Two helices of this target form a strip that asks two things of a binder at once. Along the middle run greasy side chains, among them a tryptophan, a tyrosine, leucines and a valine, which want to be covered by something equally greasy. Around them sit arginines and a few acids, which want opposite charges. How can one small helical protein do both?

The target is a DUF465 domain-containing protein from Bradyrhizobium, and the binder is a 90-residue minibinder. The structures and outcomes here all come from computation; none has been measured at the bench.

Target sequence: MGTNEIVECIRPLLARFSEDEEVVRRLAATDGTFDALCHQYCRVTDLLKVYEAEADQEAEVEWLKKRRAGLEEQLLTRIEGYQPQ
Starting binder sequence: SSEAVRAIIEVLKRVARADGEEAFEELVEAYKAAGMSKEELADFLMEYASSLRGFRAAARRFRASVTGETDDEDDIRLFLLEYRRAVASQ

The binder's helix 5 supplies most of the interface, helped by the end of helix 4 and the loop between them. Each variant below is compared with the running best. Try to guess each answer before reading on.

Do two changes, alanine 64 to leucine and leucine 78 to serine, make this binder stickier to the target? Ala64, in helix 4, only grazes the target's Ala36. Leu78, in helix 5, is buried against the target's Val44, Leu47 and Trp63. No, the variant is predicted to be much less sticky, and the running best stays. The model finds no trustworthy placement for it, so there are no new contacts to read. A small polar serine probably cannot replace leucine's grease, though the pairing leaves the blame unproven.

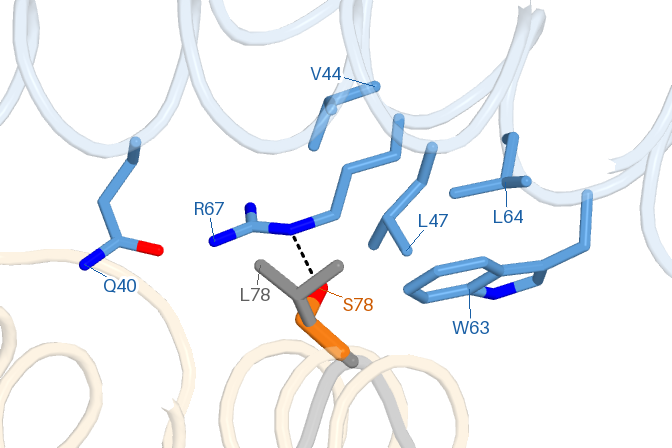
Leucine 78 to serine, with the old side chain in gray, the new one in orange and the target's residues, including Val44, Leu47 and Trp63, in blue. Throughout, dashed lines are the polar contacts of just the one model drawn; some don't hold up in repeat predictions, and the text doesn't count them.

Evaluate the effect of changing glutamate 69 to tyrosine and leucine 78 to asparagine on the binder's affinity for the target. Glu69, in the loop, rests on the target's Thr33 and forms a salt bridge with its Arg78. Leu78 covers Val44, Leu47 and Trp63 as before. Predicted affinity decreases sharply, and the running best is kept. Again the model offers no reliable pose. Asparagine is polar where the target is greasy, and tyrosine gives up a negative charge facing an arginine; either could be at fault.

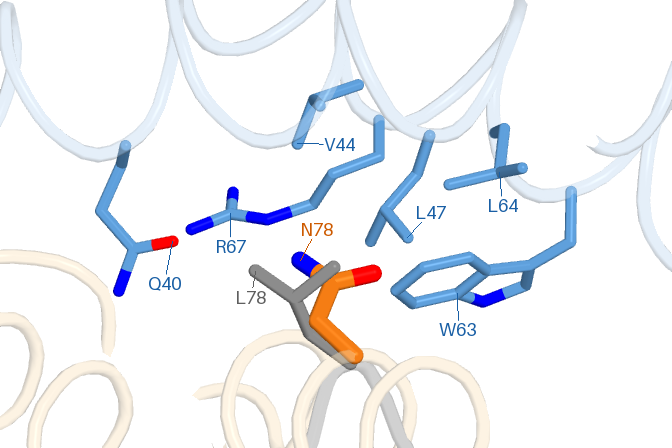
Leucine 78 to asparagine, laid onto the earlier design's pose, near the target's Val44, Leu47 and Trp63.

What would you expect aspartate 74 to leucine plus leucine 81 to valine, both in helix 5, to do to the strength of binding, if anything? Asp74 packs against the target's Trp63 and Arg67. Leu81 packs on Tyr51, Glu60, Trp63 and Leu64, and its backbone hydrogen-bonds to Tyr51. Probably weaken it, and by a lot, so the running best is unchanged. The predicted pose is not dependable. Valine is greasy but smaller than leucine, so it may fill the site poorly; the change at 74 could also contribute.

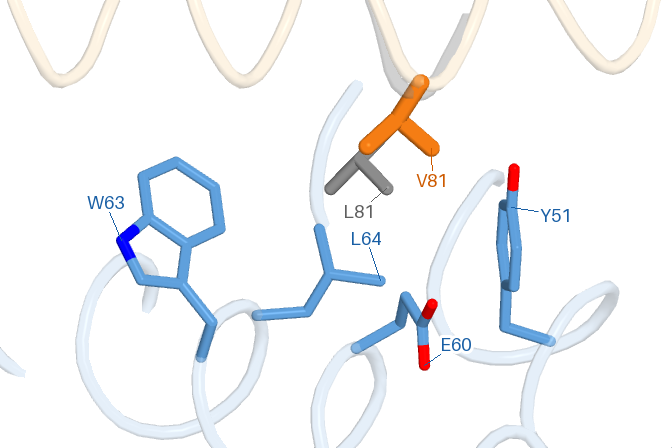
Leucine 81 to valine, laid onto the earlier design's pose, near the target's Tyr51, Glu60, Trp63 and Leu64.

Does the binder get stickier when arginine 77 becomes methionine and leucine 78 becomes valine? Arg77 lies against the target's Trp63, and its neighbor Leu78 covers Val44, Leu47 and Trp63. No, it is predicted to be less sticky, and the variant is dropped. Met77 still packs on Trp63, but Val78 keeps only Trp63, losing Val44 and Leu47. Leu81 picks up Leu47, while Glu82 no longer packs on Arg43. The shorter valine probably leaves part of the greasy strip uncovered.

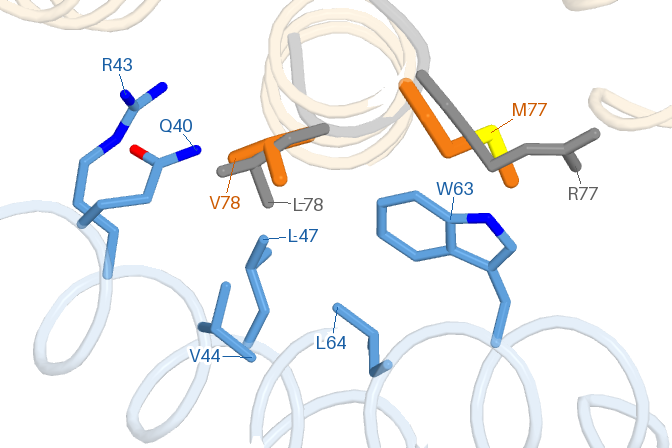
Arginine 77 to methionine and leucine 78 to valine, near the target's Val44, Leu47 and Trp63.

Evaluate the effect of arginine 85 to histidine on affinity. Arg85, in helix 5, packs on the target's Val50 and Tyr51 and forms a salt bridge with Glu54. Predicted affinity increases, and this variant becomes the running best. His85 keeps Val50 and Tyr51 but gives up the salt bridge, and Glu82 loses its packing on Arg43. The contact list alone would not suggest a gain; perhaps an aromatic ring suits this patch better than a long charged chain.

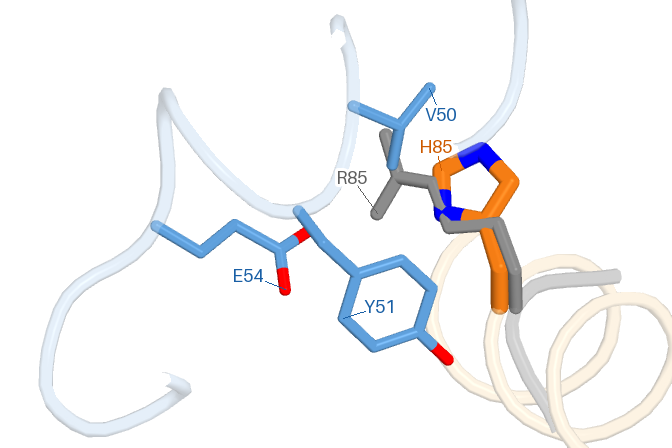
Arginine 85 to histidine, near the target's Val50, Tyr51 and Glu54.

Kindly say what aspartate 74 to leucine, together with leucine 81 to phenylalanine, would do to binding. Asp74 touches the target's Trp63 and Arg67; Leu81 covers Tyr51, Glu60, Trp63 and Leu64, with its backbone bonded to Tyr51. Probably weaken it, so the running best stands. Leu74 adds Gln40 and Leu71, and Phe81 gains Leu47 but loses Leu64 and the backbone hydrogen bond. In the loop, Glu69 lets go of Thr33 and Arg78. Phenylalanine may simply be too bulky here, though the two changes cannot be separated.

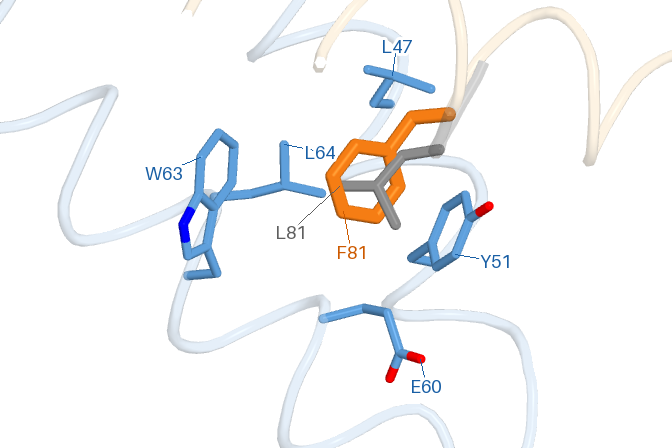
Leucine 81 to phenylalanine, near the target's Leu47, Tyr51, Glu60, Trp63 and Leu64.

Would phenylalanine 62 to aspartate, made with leucine 81 to valine, give a stickier binder? Phe62, in helix 4, hardly meets the target, just brushing Arg43. Leu81 holds the same greasy patch and the backbone bond to Tyr51. No, the prediction is much less sticky, and the variant is set aside. No believable pose emerges. Valine's smaller size may again matter, but swapping a large greasy residue for a charged one might also disturb the binder itself.

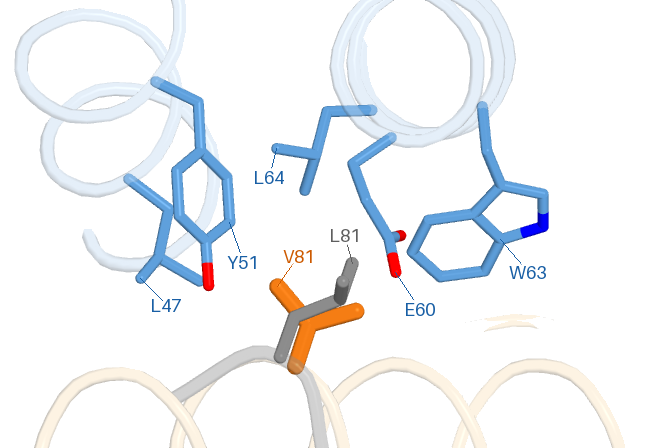
Leucine 81 to valine, near the target's Leu47, Tyr51, Glu60, Trp63 and Leu64.

Evaluate the effect of leucine 81 to valine combined with arginine 84 to serine. Leu81 is anchored as described; Arg84, also in helix 5, packs on the target's Glu60, forms a salt bridge with it and hydrogen-bonds to Gln57. Predicted affinity falls steeply, leaving the running best in place. The model cannot place this variant with confidence. Serine has no charge to offer Glu60, and valine offers less grease, so both changes are plausible culprits.

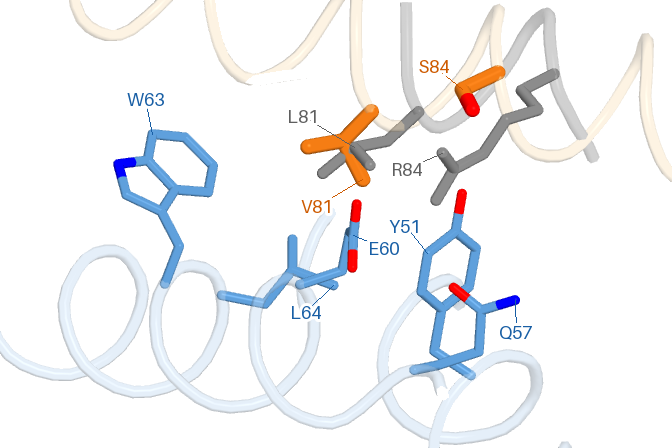
Leucine 81 to valine and arginine 84 to serine, near the target's Tyr51, Gln57, Glu60 and Trp63.

What should threonine 70 to serine do to the strength of binding, if anything? Thr70 sits in the loop and packs on the target's Arg67. Probably weaken it; the running best is retained. Ser70 only skims Gln40 and Arg67. Nearby in helix 5, Arg84 gains packing on Tyr51 while His85 loses it. Serine lacks threonine's methyl group, which likely explains the looser grip.

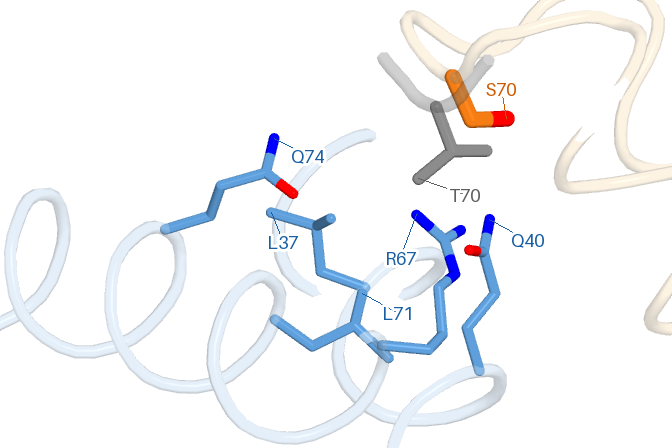
Threonine 70 to serine, near the target's Leu37, Gln40 and Arg67.

Is the binder stickier with alanine 64 changed to arginine and serine 89 to alanine? Ala64 barely reaches the target's Ala36, and Ser89, near the end of helix 5, has no steady contact. Yes, it is predicted to be stickier, and both changes carry forward. Arg64 forms a salt bridge with Asp35 and packs on His39. Beside it, Ser65 now packs on His39, hydrogen-bonds to Arg43 and makes a backbone hydrogen bond to Gln40, although Glu69 loses its salt bridge with Arg78. A positive charge meeting Asp35 is the likeliest source of the gain; Ala89 still touches nothing.

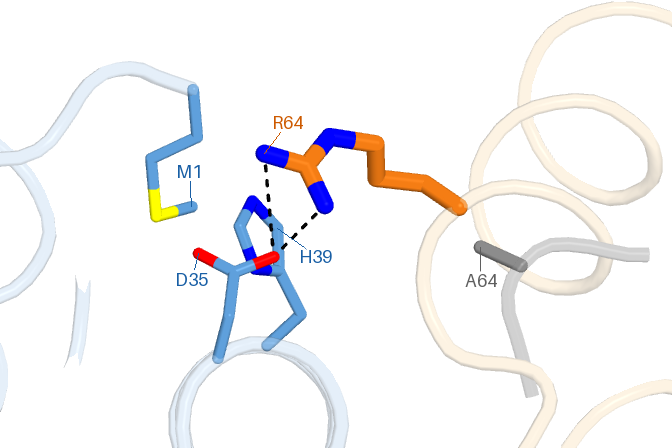
Alanine 64 to arginine, near the target's Met1, Asp35 and His39.

Evaluate the effect of lysine 32 to leucine with threonine 67 to serine. Lys32, in helix 2, has no steady contact with the target; Thr67, in the loop, packs on Ala36. Predicted affinity drops heavily, and the variant is not kept. Leu32 still touches nothing, Ser67 loses Ala36, Arg64 loses both Asp35 and His39, and Ser65 loses His39. Serine's missing methyl may loosen the loop, but the share due to position 32 is unknown.

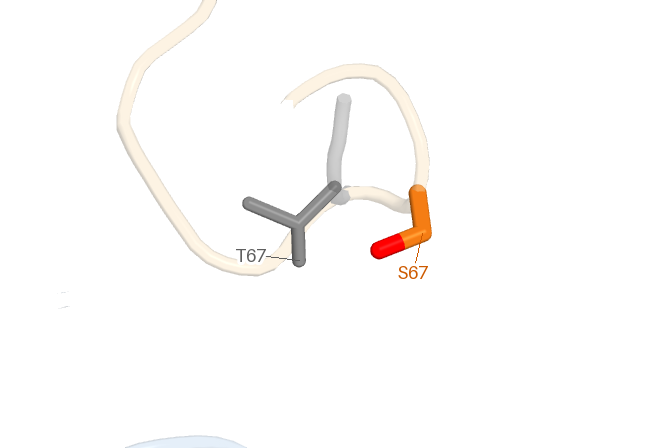
Threonine 67 to serine, with the old binder laid onto the new pose and no target residue close enough to be drawn.

What would you expect from aspartate 74 to alanine on its own? Asp74 packs on the target's Trp63 and Arg67 and now also forms a salt bridge with Arg67. Probably weaker binding, so the running best remains. Ala74 keeps only Trp63. Ser65 loses its contacts with His39, Gln40 and Arg43, while Arg64 gains a hydrogen bond to His39 and Thr70 packs on Leu37. Losing a negative charge beside Arg67 is a plausible cost.

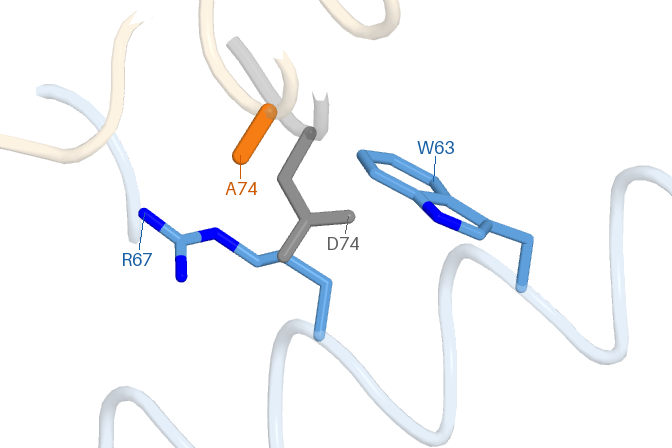
Aspartate 74 to alanine, near the target's Trp63 and Arg67.

Do arginine 77 to leucine and leucine 78 to phenylalanine make the binder stickier? Arg77 packs on the target's Trp63, and Leu78 on Arg43, Val44 and Trp63. No, it is predicted to be far less sticky, and the running best survives. The modelled pose cannot be relied on. Phenylalanine is greasy but larger than leucine, so poor fit is a fair guess, with the lost charge at 77 as another candidate.

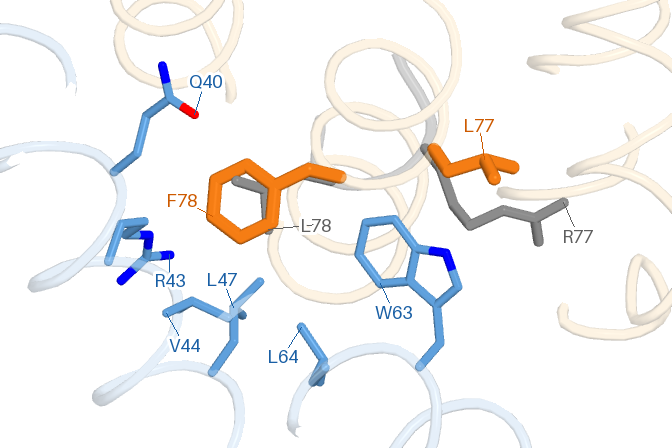
Arginine 77 to leucine and leucine 78 to phenylalanine, near the target's Arg43, Val44, Leu47 and Trp63.

Evaluate the effect of glutamate 82 to aspartate with histidine 85 back to arginine. Glu82 packs on the target's Arg43 and Leu47 and forms a salt bridge with Arg43; His85 packs on Leu47, Val50 and Tyr51. No discernible effect on predicted affinity, and the running best is not replaced. Asp82 keeps the salt bridge but drops Leu47, while Arg85 keeps its packing and regains the bridge to Glu54. Small gains and losses may cancel; the pairing hides which.

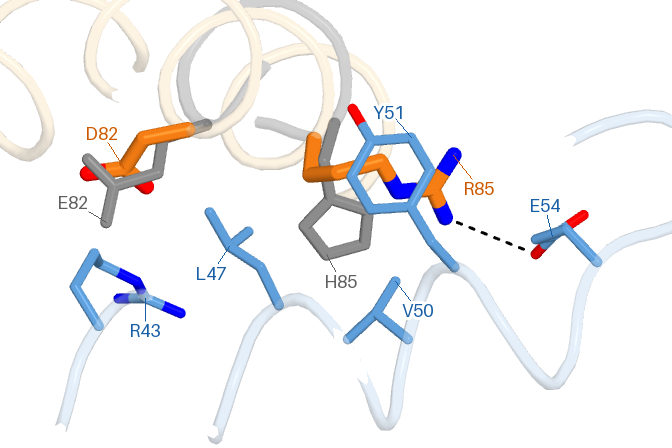
Glutamate 82 to aspartate and histidine 85 to arginine, near the target's Arg43, Leu47, Tyr51 and Glu54.

Kindly predict the result of alanine 23 to proline plus aspartate 74 to alanine. Ala23 lies in a loop away from the target; Asp74 packs on Trp63 and Arg67 and is salt-bridged to Arg67. Probably stronger binding, and this variant becomes the running best. Ala74 now packs on Arg67 alone, and Glu22 comes near Glu60, a like charge that should not help. Since alanine 74 by itself was predicted to weaken this same binder, proline 23 appears to make the difference, perhaps by stiffening its loop. The contacts do not show how.

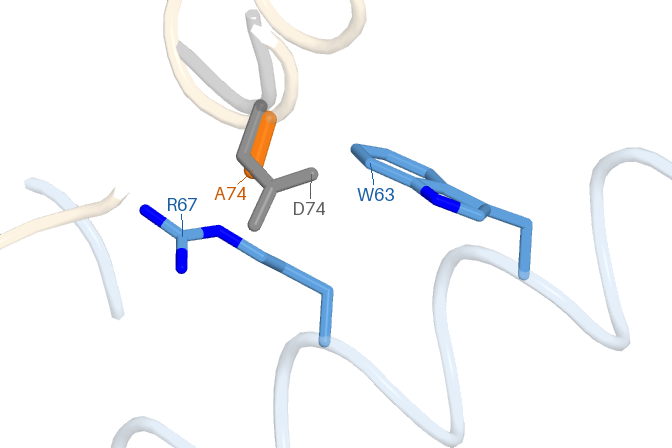
Aspartate 74 to alanine, near the target's Trp63 and Arg67.

Does methionine 46 to isoleucine, paired with glutamate 82 to aspartate, increase stickiness? Met46, in helix 3, has no steady contact; Glu82 packs on the target's Arg43 and Leu47 and is salt-bridged to Arg43. Yes, stickier by prediction, and both changes are carried forward. Asp82 keeps Arg43 but releases Leu47. Leu78 trades Arg43 for Gln40, Ser65 loses its hydrogen bond to Arg43, Arg84 stops packing on Glu60, and Arg61 sits close to the like-charged Arg43. These contacts do not explain the gain, and neither change can claim it.

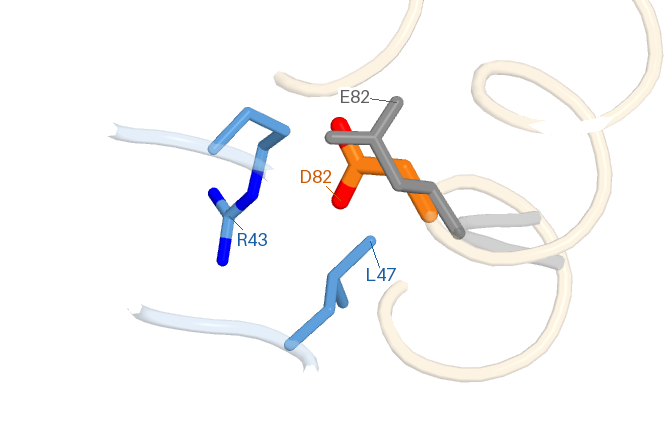
Glutamate 82 to aspartate, near the target's Arg43 and Leu47.

Evaluate the effect of aspartate 82 to leucine. Asp82 packs on the target's Arg43 and forms a salt bridge with it. Predicted affinity decreases greatly, and the running best holds. Leu82 packs on Leu47 instead, and Arg84 loses its hydrogen bond to Tyr51. Grease gained on Leu47 apparently does not repay the lost charge facing Arg43.

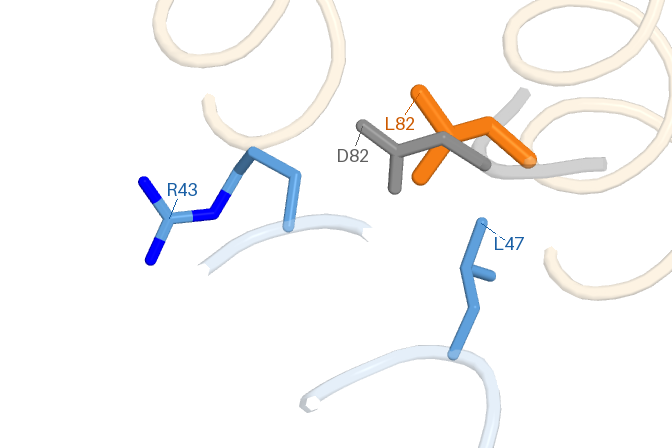
Aspartate 82 to leucine, near the target's Arg43 and Leu47.

What would threonine 67 to serine, this time alone, do to binding? Thr67 packs on the target's Ala36 from the loop. Probably weaken it, so the change is not adopted. Ser67 moves to Thr33, packing and hydrogen-bonding there. Glu69 gains Thr33 and Arg78 but loses its backbone bond to Gln74; Thr70 loses Gln40, and Asp75 its salt bridge with Arg67. The missing methyl probably costs the loop its seat on Ala36.

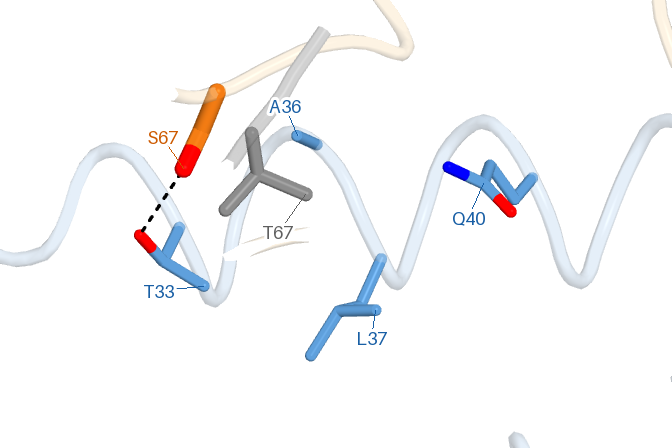
Threonine 67 to serine, near the target's Thr33, Ala36, Leu37 and Gln40.

The overall best is therefore the binder carrying proline 23, isoleucine 46, arginine 64, alanine 74, aspartate 82, histidine 85 and alanine 89. It is predicted to bind far better than the starting design, in a confidently modelled pose.

Final binder sequence: SSEAVRAIIEVLKRVARADGEEPFEELVEAYKAAGMSKEELADFLIEYASSLRGFRAAARRFRRSVTGETDDEADIRLFLLDYRHAVAAQ

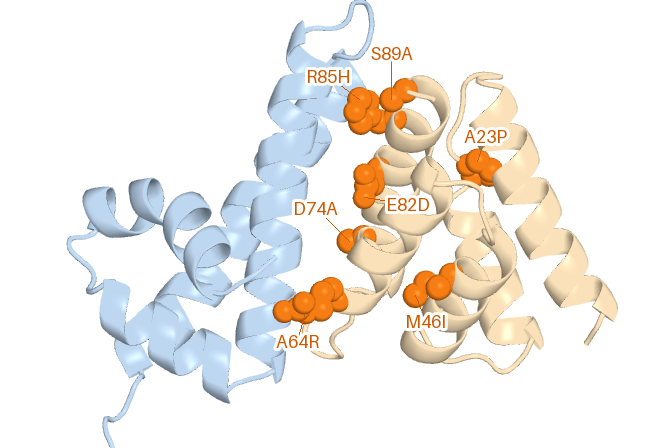
The whole final complex, target in pale blue and binder in pale orange, with the side chains that differ from the start shown as orange spheres.

What does this target want from a binder? The predictions favor leucine at binder positions 78 and 81, over the target's Val44, Trp63, Tyr51 and Leu64. Serine, asparagine, valine and phenylalanine at 78, and valine and phenylalanine at 81, all came out worse, though always with a companion change. So avoid polar residues at 78, and be wary of resizing either leucine.

Around that core, match the charges. Position 82 needs an acid for Arg43; glutamate and aspartate both serve, while leucine alone does great harm. Arginine at 64 suits Asp35, and arginine at 84 suits Glu60, though serine there was tried only alongside valine 81. In the loop, threonine is preferred to serine at 67 and 70.

Other positions call for more caution. Alanine at 74 pays off only with proline 23, and leucine there appeared only in losing pairs. Histidine at 85 helped the starting design, yet going back to arginine alongside aspartate 82 made no clear difference. Finally, proline 23 is a reminder that a residue touching nothing on the target can still matter to the prediction.